Substitutions in a nanobody modelled against a Herbaspirillum DUF3297 family protein

The target was a DUF3297 family protein from Herbaspirillum.

Target sequence: MNDTAQRPSFPDRLSVDPRSPHYVAAVFEFDVGIKLNGKEFNNVGEYCISEGWIKIPAGRALDRKGNPMMTKLKGQVEPFYR

Starting nanobody (VHH), numbered sequentially along the chain: QVQLQESGGGLVQPGGSLRLSCAASGLTPSINAMGWFRQAPGKEREFVAMIRWRGGSTDYADSVKGRFTISRDNGKNTVYLQMDSLKPEDTAVYYCAATNNMSTDLRNEDYYYSWGQGTQVTVSS

Backbone model:
């Protein structure tokens, strides 16, 4: 099937945090999914393709600022639009 | 961190209407989506509605589709749930929730990390 969406190319690194230099608002106008080693992950807060990792919450633990504590999982990262 | 506060709950007759509000404060630009969930006595908490913060797409539980409308206020960090044609089975504590992470399943409460304290909605028969 032809790709007809006018959706921005995924950056090498993307964060959900608007204070991060890796935040790209235009990408978040769409539903973003993330695969690691071919397996979909939910609740991804940040990824980096070239360094090969994603960050996801470590359960329900929170840091000192009240944000979810994050853990880094290494592997082949593939972002996609639904 | 995002803090959420619900308001607008109360007692209403069947067929009536209520409008719930959820005010978000704190690191609100990090919000990706907000949702409403509800829990009736003796039941598990269930999904009601959600709205994506950017793009504005919405989703609803089948039991409320056509009767409830989720919306957000432009320029404010407030989400509303307009509840029309209320039924006794809508009686529950309604919770507002928010998530900042990339996720493909926003009906699942486990993917929301900020929660309000809840507001009681009672529809008396």
């Amino acid at each position: 099937m032809n790709d007809t969406a006018q959706r921005p190319s995924f950056p090498d690194r993307l964060s959900v945090d608007p204070r991060s230099p890796h935040y790209v608002a235009a990408v978040f106008e769409f539903d973003v999914g993330i695969k690691l080693n071919g397996k979909e992950f939910n609740n991804v807060g940040e990824y980096c393709i070239s360094e090969g990792w994603i960050k996801i919450p470590a359960g329900r633990a929170l840091d000192r600022k009240g944000n979810p504590m994050m853990t880094k999982l290494k592997g082949q990262v593939e972002p996609f639009y639904r | 961190q995002v803090q959420l506060q619900e308001s607008g709950g109360g007692l209403v007759q069947p067929g009536g209407s209520l409008r719930l509000s959820c005010a978000a404060s704190g690191l609100t630009p990090s919000i990706n989506a907000m949702g409403w969930f509800r829990q009736a006595p003796g039941k598990e908490r269930e999904f009601v509605a959600m709205i994506r913060w950017r793009g504005g797409s919405t989703d609803y539980a089948d039991s409320v589709k056509g009767r409830f409308t989720i919306s957000r206020d432009n320029g404010k960090n407030t989400v509303y749930l307009q509840m029309d044609s209320l039924k006794p089975e809508d009686t529950a504590v309604y919770y507002c929730a928010a998530t900042n992470n990339m996720s493909t399943d926003l009906r699942n409460e486990d993917y929301y990390y900020s929660w309000g304290q809840g507001t009681q909605v009672t529809v008396s028969s």

All structures, and all effects on binding drawn from them, were computed rather than measured.

1. Y111S gave a predicted gain over the starting design. With tyrosine at this CDR3 position, the nanobody could not be placed reliably on the target. With serine it could, and Ser111 formed a hydrogen bond to target Asn42. A small polar side chain may have been easier to accommodate, although there were no earlier contacts for comparison. The mutant became the parent, the design on which further substitutions were made.

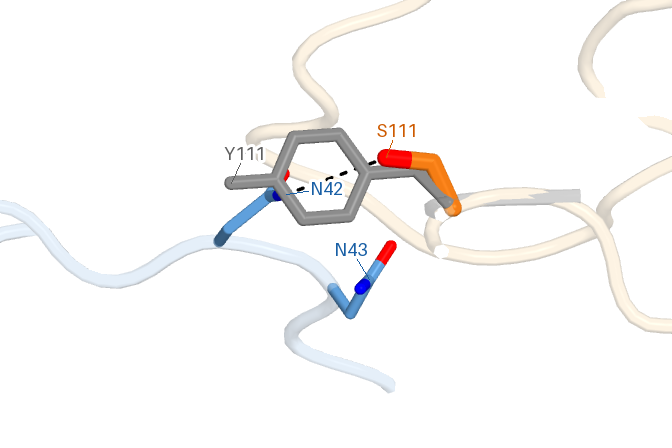
Y111S beside target Asn42 and Asn43, with the old side chain in gray, the new one in orange and target residues in blue. Each close-up shows one of several predicted models, with close polar atoms joined by dashes; the text goes by what most predictions agree on, which may be fewer bonds.

2. M102P scored far below the parent. In CDR3, Met102 had lain among target Leu14, Val16, Phe28, Val32, Ile34 and Val44, while its backbone hydrogen-bonded to that of target Asn43 and Val44. The mutant had no dependable binding mode. Proline lacks both methionine's reach and a backbone amide hydrogen, so it probably compromised packing and backbone pairing together. Met102 was retained.

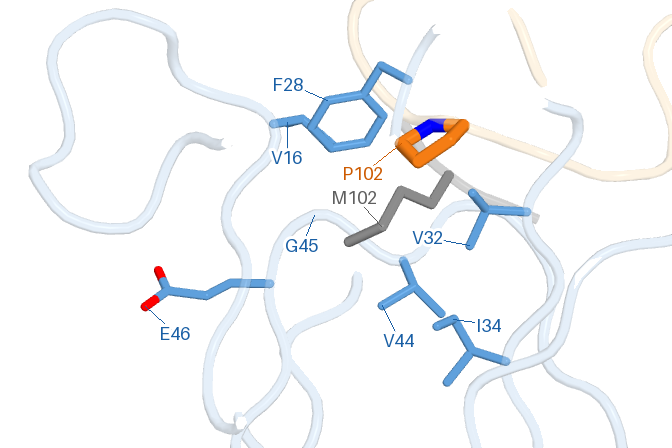
M102P laid onto the parent's pose, among target Val16, Phe28, Val32, Ile34 and Val44.

3. P29K + D105Q + Y112M brought a predicted loss and was dropped. In the parent, Asp105 of CDR3 had made a backbone hydrogen bond to target Asn42, whereas Pro29 of CDR1 and Tyr112 of CDR3 had only grazed target Pro18 and Arg60, respectively. The mutant's placement was uncertain, and the loss could not be assigned to any one substitution.

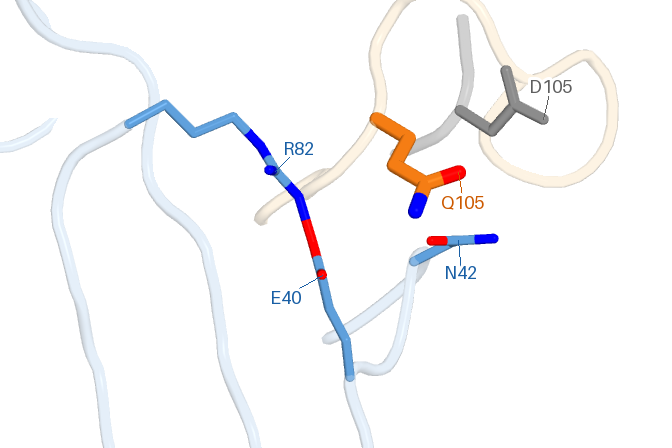
D105Q with target Glu40, Asn42 and Arg82.

4. With D105S, the modelled interface deteriorated. The backbone hydrogen bond from binder residue 105 to target Asn42 gave way to a marginal contact, and a new contact between binder Met102 and target Tyr47 did not compensate. Since the lost bond involved the main chain, aspartate may have served indirectly by shaping the loop. The parent was kept.

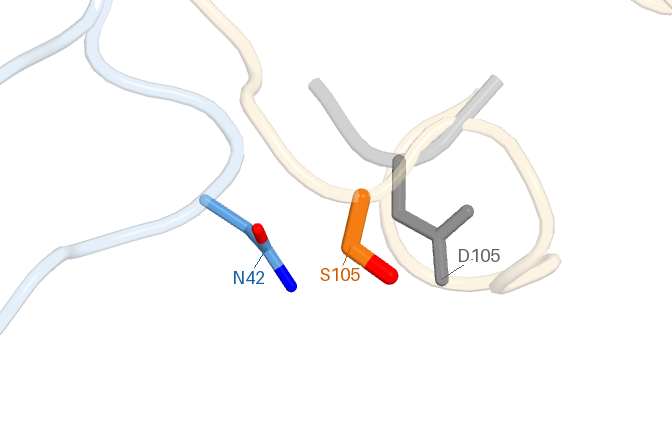
D105S next to target Asn42.

5. L27Y + R54Y + M102V produced a large predicted loss and was discarded. Leu27 of CDR1 had merely brushed target Arg19, but Arg54 of CDR2 had hydrogen-bonded to target Tyr23 and rested against Phe28, and binder Met102 had occupied the hydrophobic patch. No reliable complex emerged. Short, branched valine plausibly filled that patch poorly, though its effect was not separated from the others.

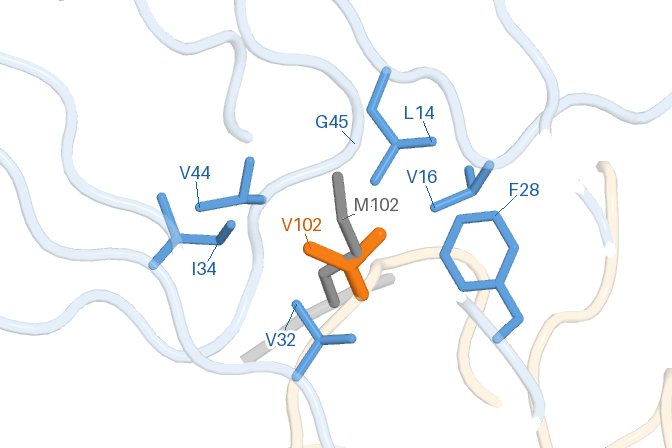
M102V among target Leu14, Val16, Phe28, Val32, Ile34 and Val44.

6. R54S + Y113G scored below the parent and was not kept. It removed the arginine that had engaged target Tyr23 and Phe28, along with the CDR3 ring that had lain against target Pro57 and Pro68. The mutant found no convincing orientation, perhaps because such small residues could not replace those contacts.

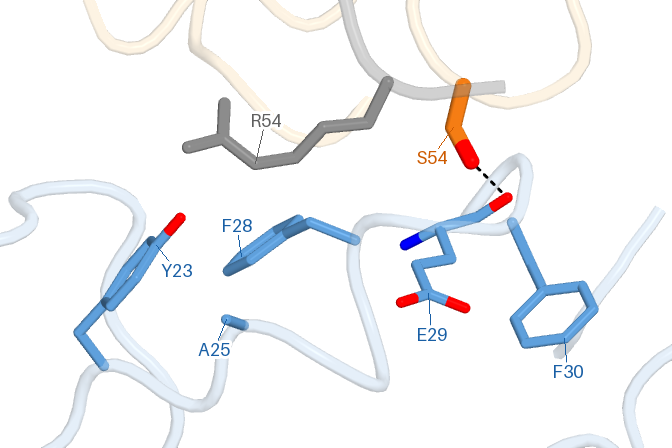
R54S near target Tyr23, Phe28, Glu29 and Phe30.

7. S30L led to a predicted loss. Ser30 of CDR1 had sat against target Pro18, and with leucine there the complex could no longer be modelled with confidence. The site may favor a small polar residue, but the contacts did not establish why. Serine stayed.

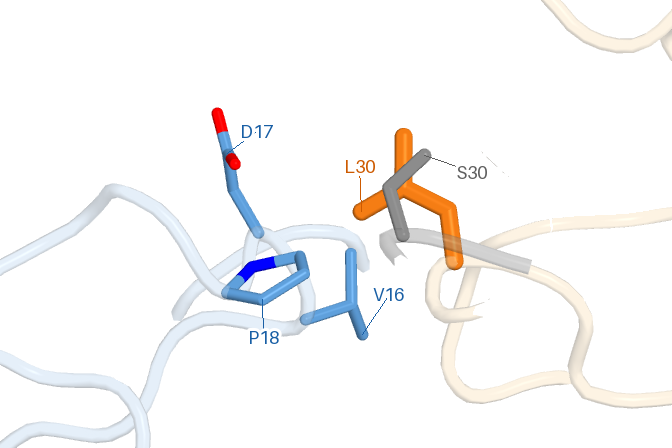
S30L beside target Val16, Asp17 and Pro18.

8. N101F yielded a large predicted gain. Asn101 of CDR3 had touched target Asn43 and Val44 and hydrogen-bonded to the Asn43 backbone. Phenylalanine gave up that bond but kept both neighbors and also reached target Gly45, Pro57, Pro68 and Met70. Nearby, binder Ser103 gained a backbone hydrogen bond to target Arg82. Covering this largely nonpolar surface with a ring was apparently worth much more than the lost bond. The mutant became the parent.

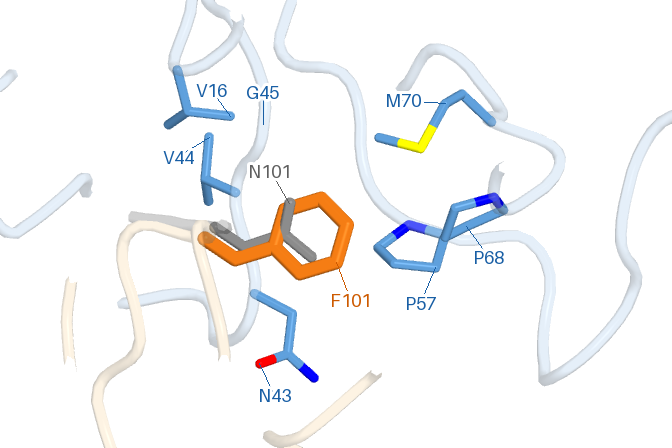
N101F with target Asn43, Val44, Gly45, Pro57, Pro68 and Met70.

9. With I31L + M102F + T104G, the modelled interface improved, and all three were carried forward. Residue 31 of CDR1 made no persistent contact in either form. Phe102 preserved methionine's packing and backbone bonds and added target Leu14. Gly104 kept a backbone bond to target Asn42 but surrendered threonine's bonds to target Glu40, Arg82 and the Phe41 backbone. Elsewhere, binder Ser30 engaged target Phe28 and the Val16 backbone, and binder Arg54 reached target Asp31, while binder Gln1 and Ser111 lost their bonds to target Asn67 and Asn42, respectively. Fuller packing and a more pliable CDR3 may have contributed, but neither was isolated.

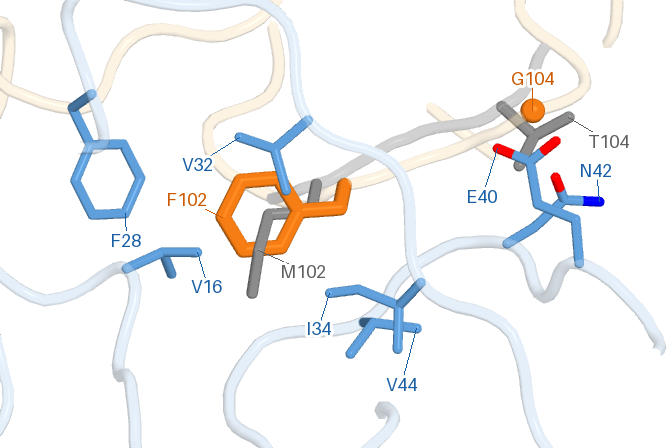
M102F + T104G with target Val16, Phe28, Val32, Ile34, Glu40, Asn42 and Val44.

10. L27I + R54F scored far below the parent and was discarded. Binder Leu27 had by now settled against target Pro18 and Arg19, which isoleucine scarcely reached. Binder Phe54 still met target Phe28 and Glu29, but lacked arginine's contacts with Phe30 and Asp31 and its hydrogen bond to the Phe28 backbone. A ring with no donor probably suited this acidic stretch poorly, although both substitutions weakened contacts.

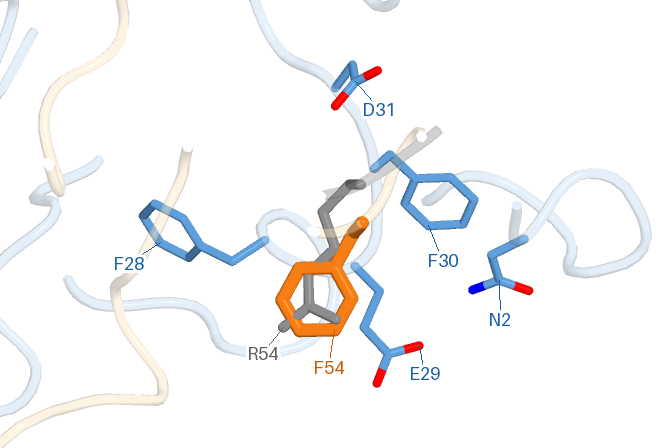
R54F against target Phe28, Glu29, Phe30 and Asp31.

11. L27Y alone scored about level with the parent, which was retained. Tyrosine held no lasting contact where leucine had met target Pro18 and Arg19, while binder Asp110 gained a salt bridge to target Arg60. Either the packing at position 27 mattered little, or the new ion pair offset its loss.

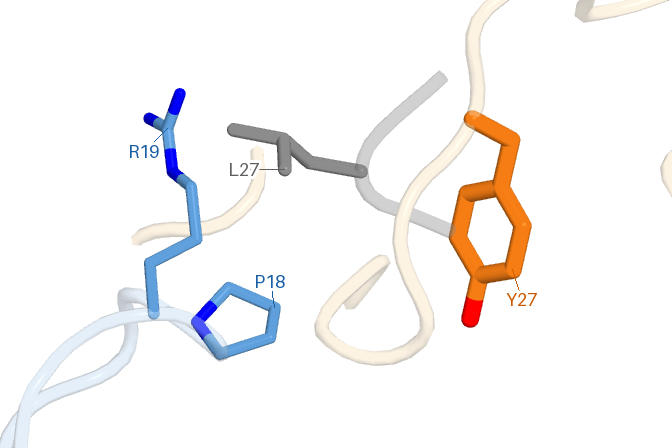
L27Y with target Pro18 and Arg19.

12. R52M resulted in a predicted loss. Arg52 of CDR2 had formed a salt bridge with target Asp31 while lying against the like-charged target Arg82. Methionine kept only an uncharged contact with Asp31. Binder Ser111 regained its bond to target Asn42, but binder Ser30 lost its Val16 bond and Phe28 contact, and binder Arg54 parted from target Phe30. The salt bridge seemed to outweigh any repulsion between the arginines, and Arg52 stayed.

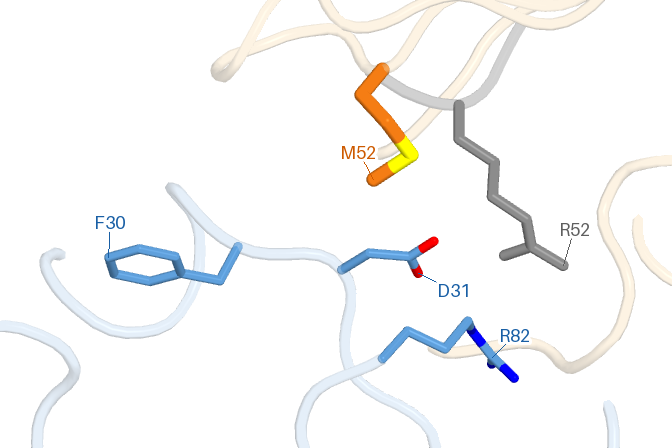
R52M near target Phe30, Asp31 and Arg82.

13. P29S + Y113W scored above the parent and replaced it. Binder Ser29 kept the backbone hydrogen bond to target Tyr23 without proline's contact with Pro18. Binder Trp113 covered target Asn43, Pro57, Arg60 and Pro68, as tyrosine had, and added a hydrogen bond to Asn43, while binder Ser103 lost one to that residue. The indole, a broad ring with its own donor, offered a plausible explanation, but Ser29 may have shared in the gain.

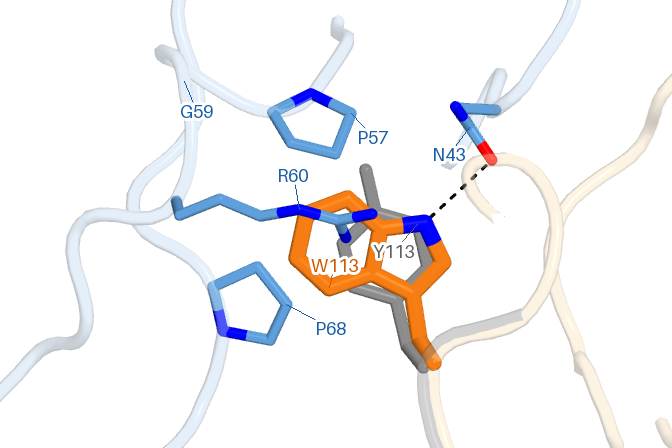
Y113W with target Asn43, Pro57, Gly59, Arg60 and Pro68.

14. With S30L + R54Y + D110Q, the modelled interface deteriorated and the parent stood. Binder Leu30 added contacts with target Pro18 and Tyr23 but lost serine's bond to the Val16 backbone. Binder Tyr54 lost the bond to the target Phe28 backbone, and neither it nor Arg52 remained packed against target Asp31. In CDR3, Gln110 kept the backbone bond to target Asn43 and added bonds to Arg60. The new contacts apparently did not repay the losses in CDR1 and CDR2.

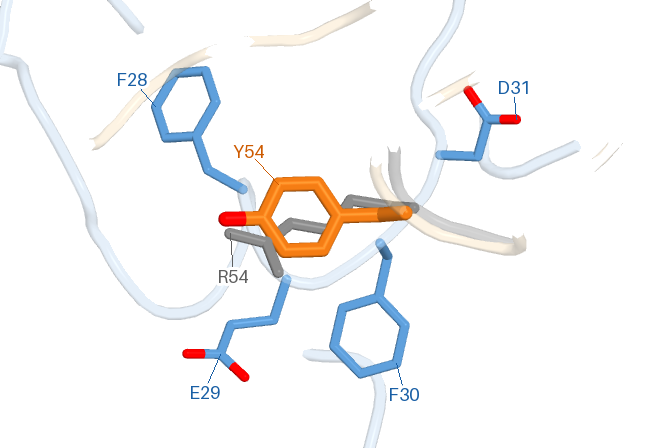
R54Y beside target Phe28, Glu29, Phe30 and Asp31.

15. S103T gave a predicted loss. Binder Ser103 had fitted against target Asn42 and hydrogen-bonded to the Asn43 backbone. Threonine did neither, keeping only the main-chain bond to target Arg82. Its extra methyl group probably prevented the hydroxyl from taking the same position, and serine was retained.

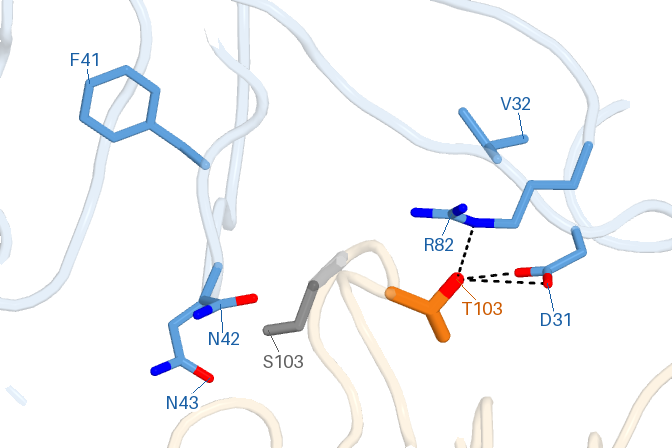
S103T among target Phe41, Asn42, Asn43 and Arg82.

16. R52D + F102M + G104Y scored far below the parent and was dropped. Binder Asp52 set a negative charge beside target Asp31 in place of the salt bridge, and binder Met102 fell short of target Leu14. Binder Ser30 and Arg54 also lost their bonds to the target backbone. Several new contacts failed to compensate: binder Tyr104 lay along target Glu40, Phe41 and Asn42, binder Leu27 met target Arg19, and Arg54 formed its own salt bridge to Asp31. Given R52M, the charge reversal was a likely contributor.

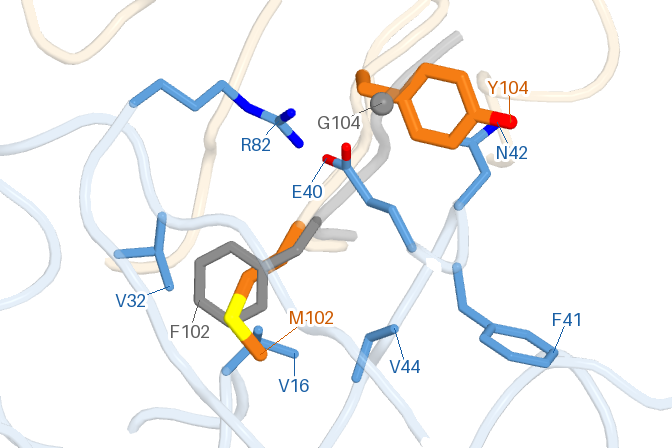
F102M + G104Y with target Val16, Val32, Glu40, Phe41, Asn42 and Val44.

17. R54E + D110L + Y112W caused a large predicted loss and was not adopted. Binder Glu54 touched only Glu29 of the target stretch from Phe28 to Asp31 and made no bond to its backbone. Binder Ser30 again lost its hold on target Val16 and Phe28. In CDR3, Leu110 preserved the backbone bond to target Asn43, and residue 112 exchanged a faint contact with target Arg60 for one with Asn43. An acid facing an acidic surface was the most plausible cause, though it was not tested alone.

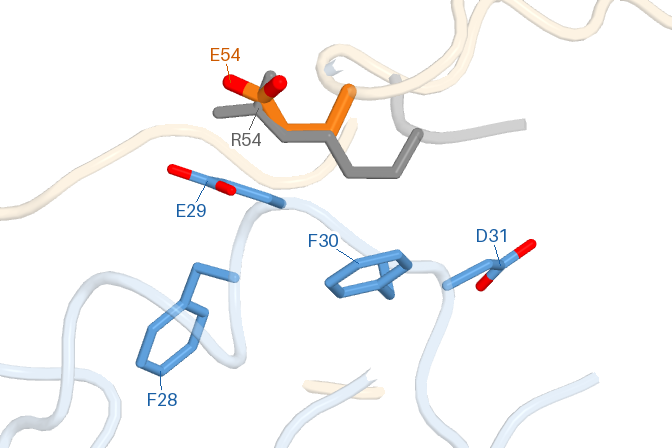
R54E with target Phe28, Glu29, Phe30 and Asp31.

The best design was mutant 13, which carried P29S + I31L + N101F + M102F + T104G + Y111S + Y113W. It scored far above the starting nanobody, and its interface was predicted with confidence.

Final sequence: QVQLQESGGGLVQPGGSLRLSCAASGLTSSLNAMGWFRQAPGKEREFVAMIRWRGGSTDYADSVKGRFTISRDNGKNTVYLQMDSLKPEDTAVYYCAATNFFSGDLRNEDSYWSWGQGTQVTVSS

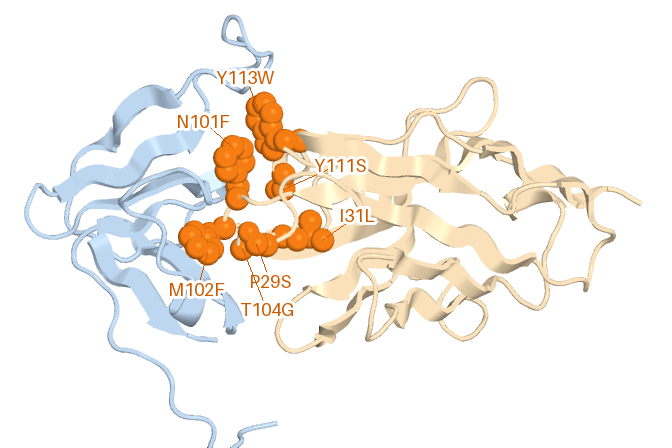
The final complex, with the target in pale blue, the binder in pale orange and side chains that differ from the start as orange spheres.

Against this target, the predictions favored a CDR3 that combined aromatic packing with backbone hydrogen bonds. Binder Phe101, the clearest single gain, covered the surface around target Pro57, Pro68 and Met70. Position 102 called for a large hydrophobic residue, phenylalanine in the best design, that could fill the patch around target Phe28, Val32 and Ile34 while pairing with the backbone of Asn43 and Val44. A broad ring at 113 completed the packing. Binder Ser103 and Asp105 were preferred beside target Asn42, and glycine sufficed between them.

Outside CDR3, the predictions favored arginine at binder position 52 to pair with target Asp31, and serine at 30 to bond to the target Val16 backbone. They also appeared to favor arginine at 54, along target Phe28 to Asp31, although it was only ever replaced alongside other residues. They disfavored proline at 102, threonine at 103, serine at 105, leucine at 30, and mutants that removed or reversed either of the positive charges at 52 and 54. Added peripheral contacts did not make up for disturbing these positions.